Interviewer: One aspartate on this target is gripped in three ways at once: a leucine packs against it, a serine hydrogen-bonds to it and an arginine forms a salt bridge with it. The target is the phosphate transport regulator from Desulfovibrionaceae, and the binder is a three-helix miniprotein.

Target sequence: MIVIDGQQSGHSIGNFANLEQLLVKVMDDETLGNRIVTDVLVNEEAFSEIYPHQAEDIGVRDIKSVEIRTVGVTEMAANIVEELFKVQKVMYAGSRQIAELFRQADDAEALELYQDLIDVTRDFMAMVGVLRDEFSMTDSEYLSQRMEELSELFSEIMEVVENQDWILLSDLLEYEFVPALEKWQAVLTGIRSDIAARVKG

Starting binder sequence: MSQKELMARVAAALKLSRKAFEYEEKISAGTLSDEEKEELKELIEEIKEVRNKAFPAEGSSQEELVRIIKNIKN

This is the structural model for those sequences.
């Protein structure tokens, strides 16, 4: 049985060879419009493409049920903005902890946490870019100024890391990156307001 | 890849990266249980796969961050 947002699909599982063929066909035939797939449950368990076995490896005989959940683009964007607020707080706290670890000469632990900070920051900024493009930002000049600040800061940070100047890196994180992150509260508030206006509009 | 698919992949990467970062913070503080350590290993593998689909590697993570920031300014 194939269910999409609680509604039974007209498709039968037996018409497909594997999960990949099922998902491609069902999503092509269903009018998803401005909706994004958020969850796929196979036999009532969450399915993820990052497992060693891809969707094409799951044969139709192993599939009893498929449930697909979607959300509207604007609702998803609102949820993402709330996640960005959480990420900003973690980046803030983590940056201060990394700075303290370097000052204590706990360089190995500091560098591991620093790598995760960079990964999180990359994903944060990538999502900001997607939201900016999708929703045409009302405060785009303020966003551009905040992006310019980060671009200059991270160019300096990259040189400092190459020079292995951990005390200077600690200072850049605590006294330049942390204050920059505080300004991002206003950026995220503006993005949230723009998205909320489109829901009403 | 459509903009909606990119949004979904980046959102997944963002959430997973936040969770991994919180676990790494707990490792640095010495408060992570053995079960949480195993969850972290699985989470890291999930992140790698999601990121490779959303952001094909073009250099170090820091070089990619700088590139992404500059692209958003445009």
């Amino acid at each position: 049985m194939i269910v999409i947002d609680g509604q039974q699909s007209g498709h039968s599982i037996g018409n497909f060879a594997n999960l990949e063929q099922l998902l491609v066909k069902v999503m092509d035939d269903e009018t998803l419009g401005n909706r994004i797939v958020t969850d796929v449950l196979v036999n009532e368990e969450a399915f993820s493409e990052i497992y060693p076995h891809q969707a094409e490896d799951i044969g139709v005989r192993d599939i009893k049920s498929v449930e697909i959940r979607t959300v509207g683009v604007t609702e998803m964007a609102a949820n993402i903005v709330e996640e960005l607020f959480k990420v900003q707080k973690v980046m803030y706290a983590g940056s201060r902890q990394i700075a303290e670890l370097f000052r204590q000469a706990d360089d190995a632990e500091a560098l591991e946490l620093y790598q995760d900070l960079i990964d999180v920051t990359r994903d944060f900024m990538a999502m900001v870019g997607v939201l900016r493009d999708e929703f045409s930002m009302t405060d785009s000049e303020y966003l551009s100024q905040r992006m310019e600040e980060l671009s200059e800061l991270f160019s300096e940070i990259m040189e400092v890391v190459e020079n292995q100047d951990w005390i200077l890196l600690s200072d850049l994180l605590e006294y330049e990156f942390v204050p920059a992150l505080e300004k991002w509260q206003a950026v995220l508030t503006g993005i949230r307001s723009d998205i909320a206006a489109r829901v009403k509009g | 890849m459509s903009q909606k698919e990119l949004m979904a992949r980046v959102a997944a990467a963002l959430k997973l990266s936040r969770k991994a970062f919180e676990y790494e913070e707990k490792i640095s503080a010495g408060t992570l249980s053995d079960e949480e350590k195993e969850e972290l290993k699985e989470l890291i593998e999930e992140i790698k796969e999601v990121r490779n689909k959303a952001f094909p590697a073009e250099g170090s993570s820091q070089e990619e961050l700088v590139r992404i920031i500059k692209n958003i300014k445009n």

Which residue is it, and what surrounds it?

Designer: It is the target's D123, met by L14, S17 and R51 of the binder. Around it the target's helices mix greasy residues, such as V87, F124, M125 and M127, with charged ones, such as E83, D116 and R122. Binder helices 1 and 3 cover most of this surface. Every structure and every ranking here is a computed estimate; no binding has been measured.

Interviewer: Start with A13V. Position 13 is on helix 1, and the alanine only grazes the target's D123. What does the change do?

Designer: The mutant comes out ahead in the prediction and becomes the parent sequence. V13 now packs against D123, probably because valine is larger than alanine and reaches further. Elsewhere, the binder's E25 gains a hydrogen bond to the backbone of G94, while I68 and I69 each lose one packing contact.

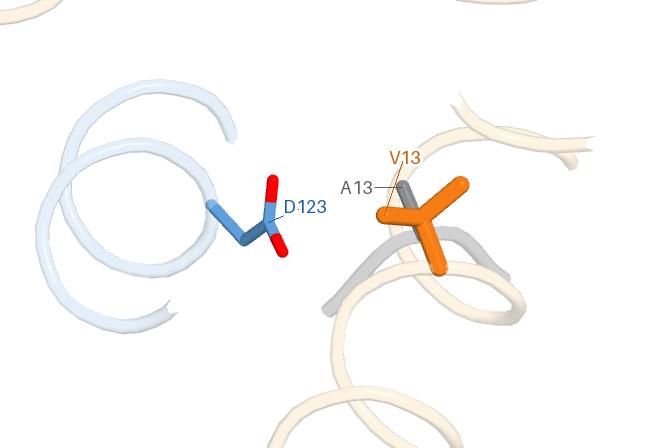
Close-up of A13V, with the old side chain in gray, the new one in orange and the target's D123 in blue. Dashes in these pictures mark polar contacts in a single prediction; the text counts only contacts that most of the models share.

Interviewer: Next, E24Y/S28P/R51K. In the parent sequence, E24 sits near the target's D116, S28 hydrogen-bonds to E109, and R51 forms salt bridges with D119 and D123.

Designer: This mutant scores far below the parent sequence, which stays. Y24 still packs on D116 and removes a clash of like charges. P28, however, has no steady contact, and K51 keeps only the salt bridge with D123. Proline's side chain cannot hydrogen-bond, which fits the loss at 28. With three changes together, the blame cannot be assigned.

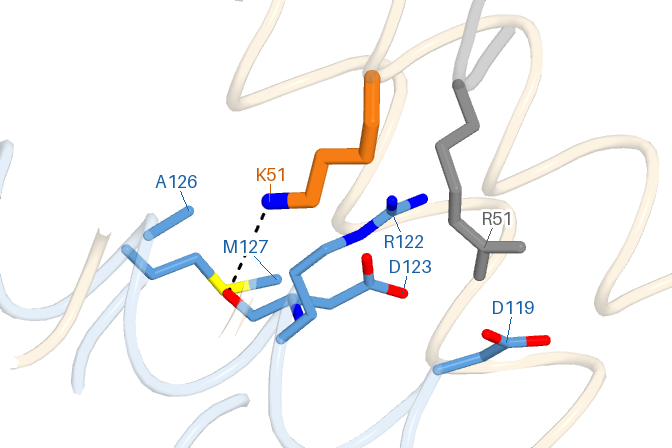
Close-up of R51K, with the target's D119, R122, D123, A126 and M127.

Interviewer: Then L14Y/F21T/F55W. L14 and F21 are on helix 1, each packed among several target residues, and F55 is in a loop beside R122 and A126.

Designer: Predicted affinity is much lower, and the parent sequence is kept. The model does not settle on a reliable placement for this mutant, so there are no new contacts to read. What is at stake is clear: L14 packs on E83, L84, V87, D123, F124 and M127, and F21 on V90, G94, L113, D116, L117 and V120. Threonine is much smaller than phenylalanine and probably fills that second site poorly, but the three changes are not separated.

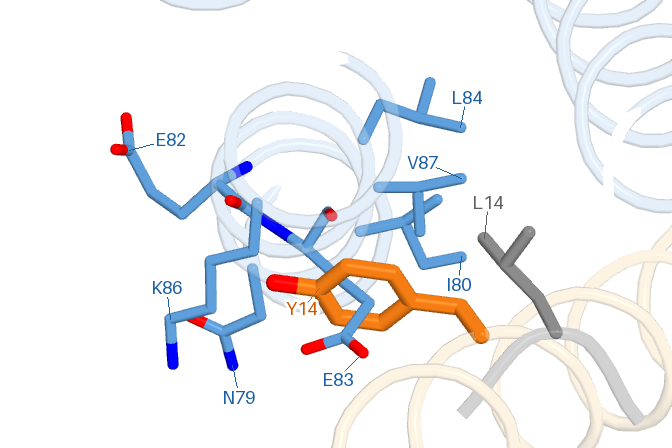
Close-up of L14Y, laid onto the earlier design's pose, with the target's N79, I80, E82, E83, L84, K86 and V87.

Interviewer: What about L6F/E25D/I72Y? L6 packs on V130, the side chain of E25 hydrogen-bonds to the backbone of G94, and I72 sits on helix 3 among M125, G129, R132 and M147.

Designer: It ranks far lower, so the parent sequence is unchanged. Again the predicted placement is too uncertain to show what replaces those contacts. Tyrosine is bulkier than isoleucine and may not fit where I72 sits, though L6F or E25D could equally be responsible.

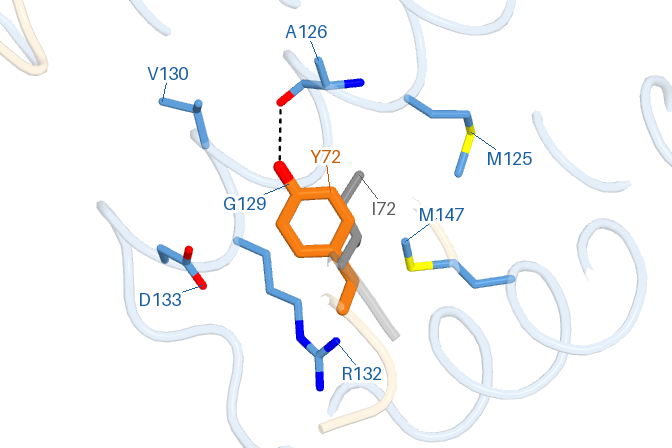
Close-up of I72Y, with the target's M125, A126, G129, V130, R132, D133 and M147.

Interviewer: Now L16M/K53R/I68V. L16 has no steady target contact, K53 lies near the target's I50 and Q54, and I68 packs on M125 and A126.

Designer: The mutant underperforms the parent sequence in silico and is dropped. Yet the contacts look no poorer: M16 packs on I50, R53 packs on and hydrogen-bonds to the target's H53, V68 keeps both of its partners, and I69 gains M125. The contacts don't explain the drop, and the three changes can't be told apart here.

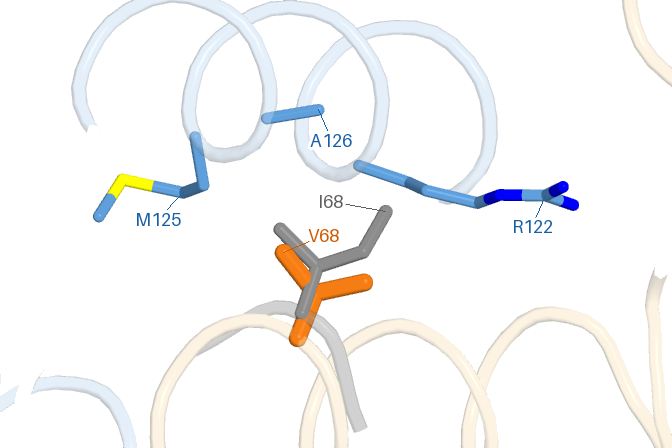
Close-up of I68V, with the target's R122, M125 and A126.

Interviewer: L14N/E24Q/E63Q puts three amide side chains in at once. E63 is on helix 3, packed on the target's M158.

Designer: Far behind in the prediction, so the parent sequence stands. No dependable placement emerges for this one either. Asparagine is polar and smaller than leucine, so it is probably a poor match for the greasy neighbors of position 14, such as L84, V87 and F124. The other two changes may contribute as well.

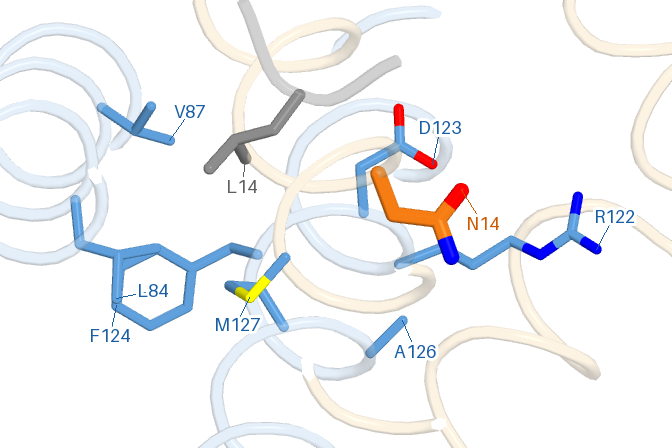
Close-up of L14N, laid onto the earlier design's pose, with the target's L84, V87, R122, D123, F124, A126 and M127.

Interviewer: Consider E24R/E25L/V50E. The first two positions are neighbors on helix 1; V50 is on helix 2, packed on the target's I50.

Designer: This one outperforms the parent sequence in silico and replaces it. R24 forms a salt bridge with D116, where E24 had been a like charge. L25 gives up the hydrogen bond to G94's backbone but packs on G94 and L113. E50 loses its contact with I50. The swap from repulsion to attraction at 24 is a plausible source of the gain, but the changes arrive together.

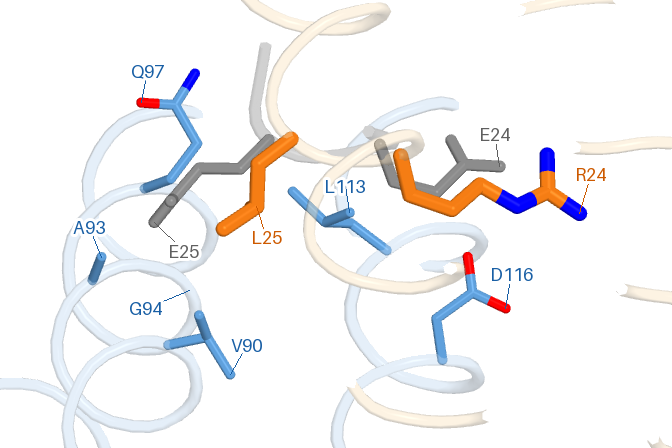
Close-up of E25L and E24R, with the target's V90, A93, G94, Q97, L113 and D116.

Interviewer: With that as the parent, L14I/E49A/K53H. The binder's own E49 lies near the target's E49 and I50, and K53 forms a salt bridge with the target's E49.

Designer: It scores below the parent sequence, which is retained. I14 holds V87, D123 and F124 but loses E83, L84 and M127. A49 has no steady contact, and H53 only grazes I50. R51 does gain packing and a salt bridge with D119. Isoleucine is as greasy as leucine but differently branched, which may explain the thinner packing at 14; the overall drop belongs to the trio.

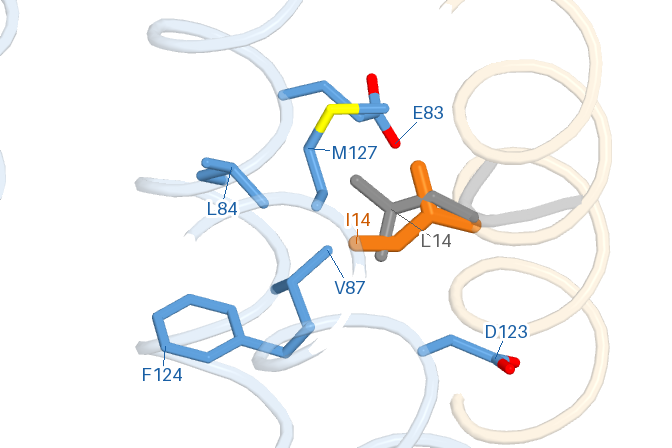
Close-up of L14I, with the target's E83, L84, V87, D123, F124 and M127.

Interviewer: Q62Y is a single change on helix 3, where the glutamine hydrogen-bonds to the target's Y114 and packs on M158.

Designer: Predicted affinity is far lower, and the parent sequence stays. Y62 loses both partners and merely brushes Q115. Tyrosine's bulk probably doesn't fit the space that glutamine uses. The disturbance spreads: V13 and S17 no longer pack on D123, and S61 loses its hydrogen bond to D119. Here the change stands alone, so the fall is its own.

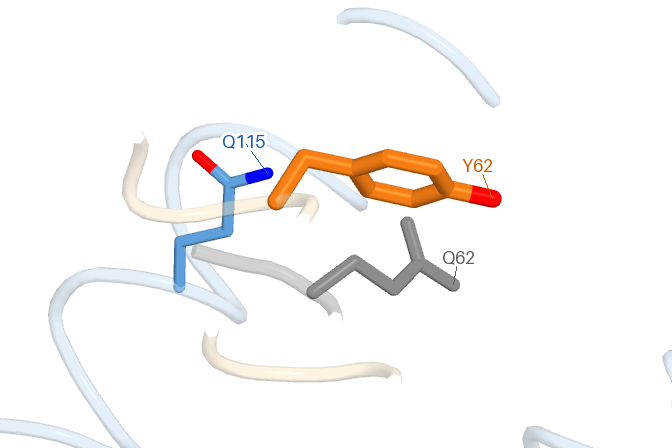
Close-up of Q62Y, with the old binder laid onto the new pose and the target's Q115.

Interviewer: K26L is an odd one to judge, since K26 is on helix 1 without any steady target contact.

Designer: The mutant ranks higher and becomes the new parent sequence. L26 doesn't touch the target either, so the direct contacts can't explain the gain. Around it, R24 adds packing on L113, L25 on Q97, and K48 forms a salt bridge with D116, while R18, F55 and I72 each lose one packing contact.

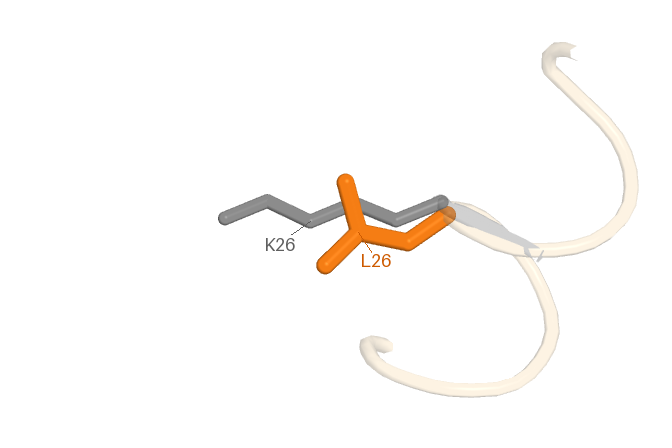
Close-up of K26L, where no target residue is close enough to be drawn.

Interviewer: Here I68V is tried alone, on this newer parent.

Designer: It comes out behind, and the parent sequence holds. V68 packs on M125 and A126 as before, and even adds R122. S61 loses packing on D119, and K73 on M147. Valine is slightly smaller than isoleucine and may fill the site less well, but the contact list doesn't show that directly.

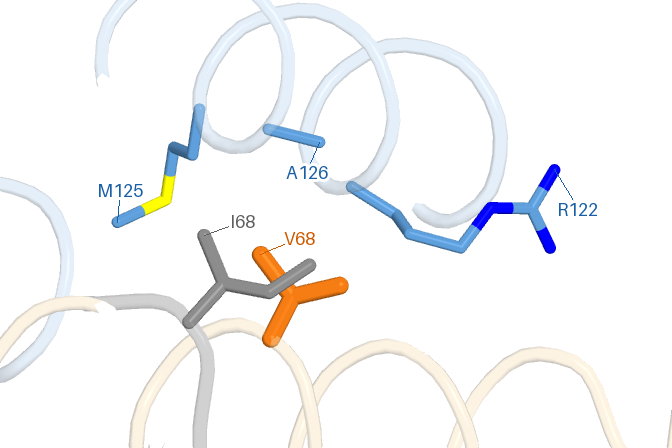
Close-up of I68V on the newer parent, with the target's R122, M125 and A126.

Interviewer: R9E reverses a charge on helix 1, where R9 only skims the target's I50 and P52.

Designer: It ranks level with the parent sequence, so it isn't carried forward. E9 makes no steady contact. Since R9 contributes so little there, reversing its charge probably has little to disturb.

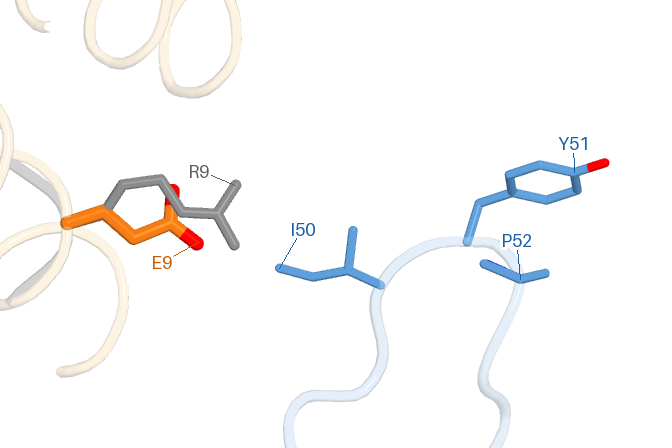
Close-up of R9E, with the target's I50, Y51 and P52.

Interviewer: And R9K, which keeps the positive charge?

Designer: No real difference in the prediction, and the parent sequence remains. K9 has no steady contact either. S28 loses its hydrogen bond to Q97, without a visible cost in the ranking. Position 9 seems to lie too far out for its charge to matter much.

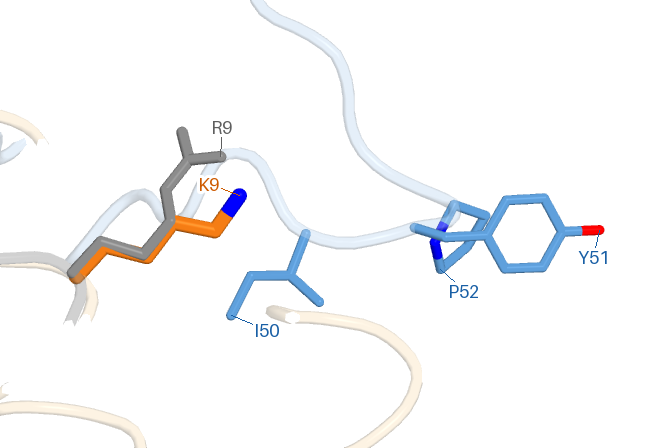
Close-up of R9K, with the target's I50, Y51 and P52.

Interviewer: I72D puts an acid on helix 3, where I72 packs on M125, G129 and M147 and its backbone hydrogen-bonds to R132.

Designer: The mutant scores below the parent sequence and is set aside. D72 gains a salt bridge with R132 and still packs on M147, but loses M125, G129 and the backbone hydrogen bond. L65, I69 and K73 each lose a contact too. A charged side chain probably suits this greasy patch poorly, and one salt bridge doesn't make up for it.

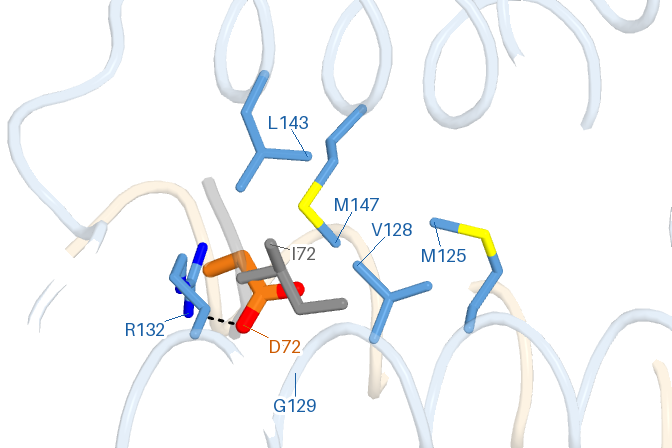
Close-up of I72D, with the target's M125, V128, G129, R132, L143 and M147.

Interviewer: K73M is next door. K73 packs on M147 and E148 and forms a salt bridge with E148.

Designer: Predicted affinity is essentially unchanged, and the parent sequence is kept. M73 gives up the salt bridge but keeps both packing partners and adds S151. The added packing may offset the lost charge pairing.

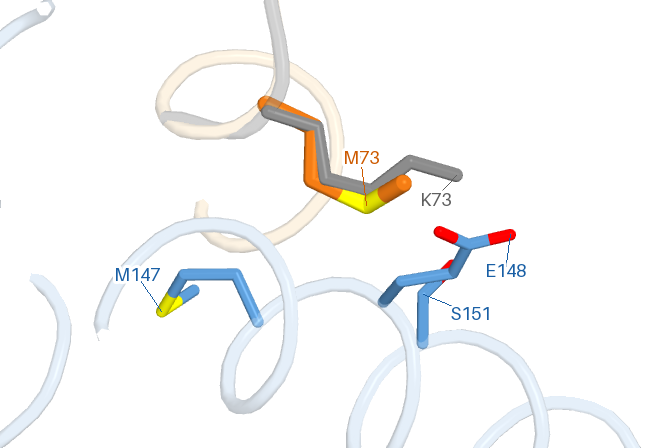
Close-up of K73M, with the target's M147, E148 and S151.

Interviewer: R18Q removes a charge from helix 1. R18 forms a salt bridge with E83 but also sits near K86.

Designer: It finishes about even, so the parent sequence stays. Q18 packs only on V87, losing E83 and K86. Losing an attraction and a repulsion together may roughly cancel out. Nearby, M7 gains M127, while L14 loses L84 and K15 loses E83.

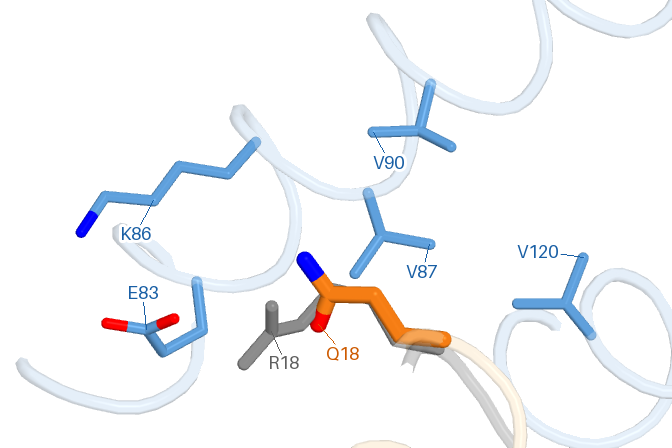
Close-up of R18Q, with the target's E83, K86, V87, V90 and V120.

Interviewer: K15E also faces E83, which K15 packs against.

Designer: Again there is no meaningful shift, and the parent sequence is not replaced. E15 only grazes E83. Two acids facing each other would be expected to repel, but contact this light probably limits the penalty.

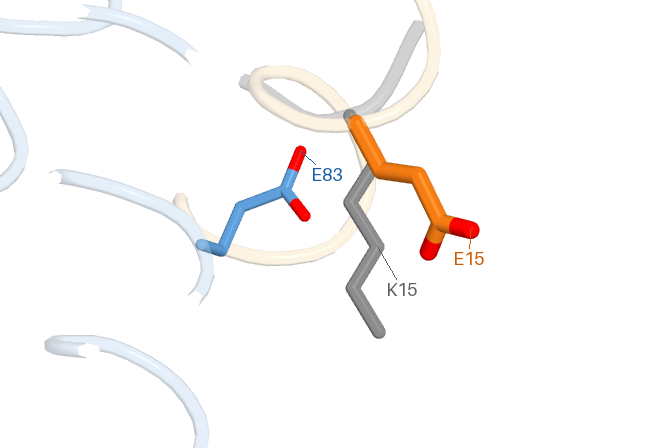
Close-up of K15E, with the target's E83.

Interviewer: That was the last mutant. Which sequence ranks best overall?

Designer: The parent that K26L produced, which carries A13V/E24R/E25L/K26L/V50E relative to the start. It ranks far above the starting design in the prediction.

Best-ranked binder sequence: MSQKELMARVAAVLKLSRKAFEYRLLISAGTLSDEEKEELKELIEEIKEERNKAFPAEGSSQEELVRIIKNIKN

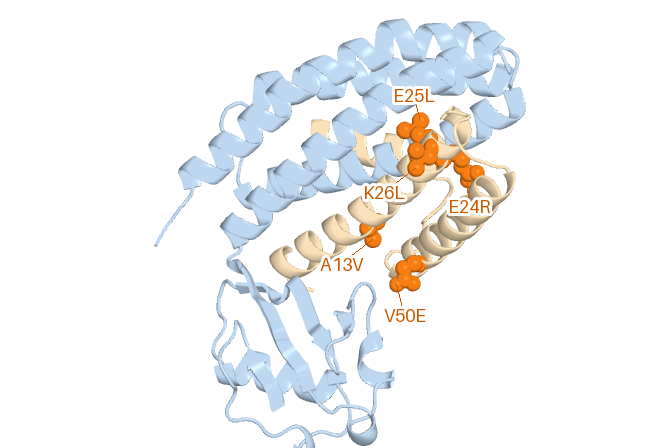
The whole final complex, with the target in pale blue, the binder in pale orange and the side chains that differ from the start as orange spheres.

Interviewer: What, then, does this target want from a binder?

Designer: The predictions favor a greasy core. On helix 1, L14 and F21 cover the surface from E83 to F124. Tyrosine, asparagine and isoleucine at 14 all appear in mutants that fall behind, though never alone, so leucine is the cautious choice. The same caution applies to F21, tested only once and in company. On helix 3, keep isoleucine at 68 and 72: I68V and I72D each rank lower alone. L65 and I69 pack in the same region but are untested.

Polar residues earn their place where they have a partner. Q62 pairs with Y114, and tyrosine there is strongly disfavored. Near D116 and E112, a basic residue at 24 looks better than an acid, and leucine at 25 can pack on G94, Q97 and L113, though that evidence comes from a joint change. R51 faces D123, and lysine there appears only in a losing trio. Valine at 13 is favored on its own evidence, and so is leucine at 26, for reasons the contacts don't reveal.

The rim is forgiving: the changes tried at 9, 15, 18 and 73 barely move the prediction. What to avoid is a charge in the greasy patch at 72, extra bulk at 62, and acids facing the target's acids where contact is close.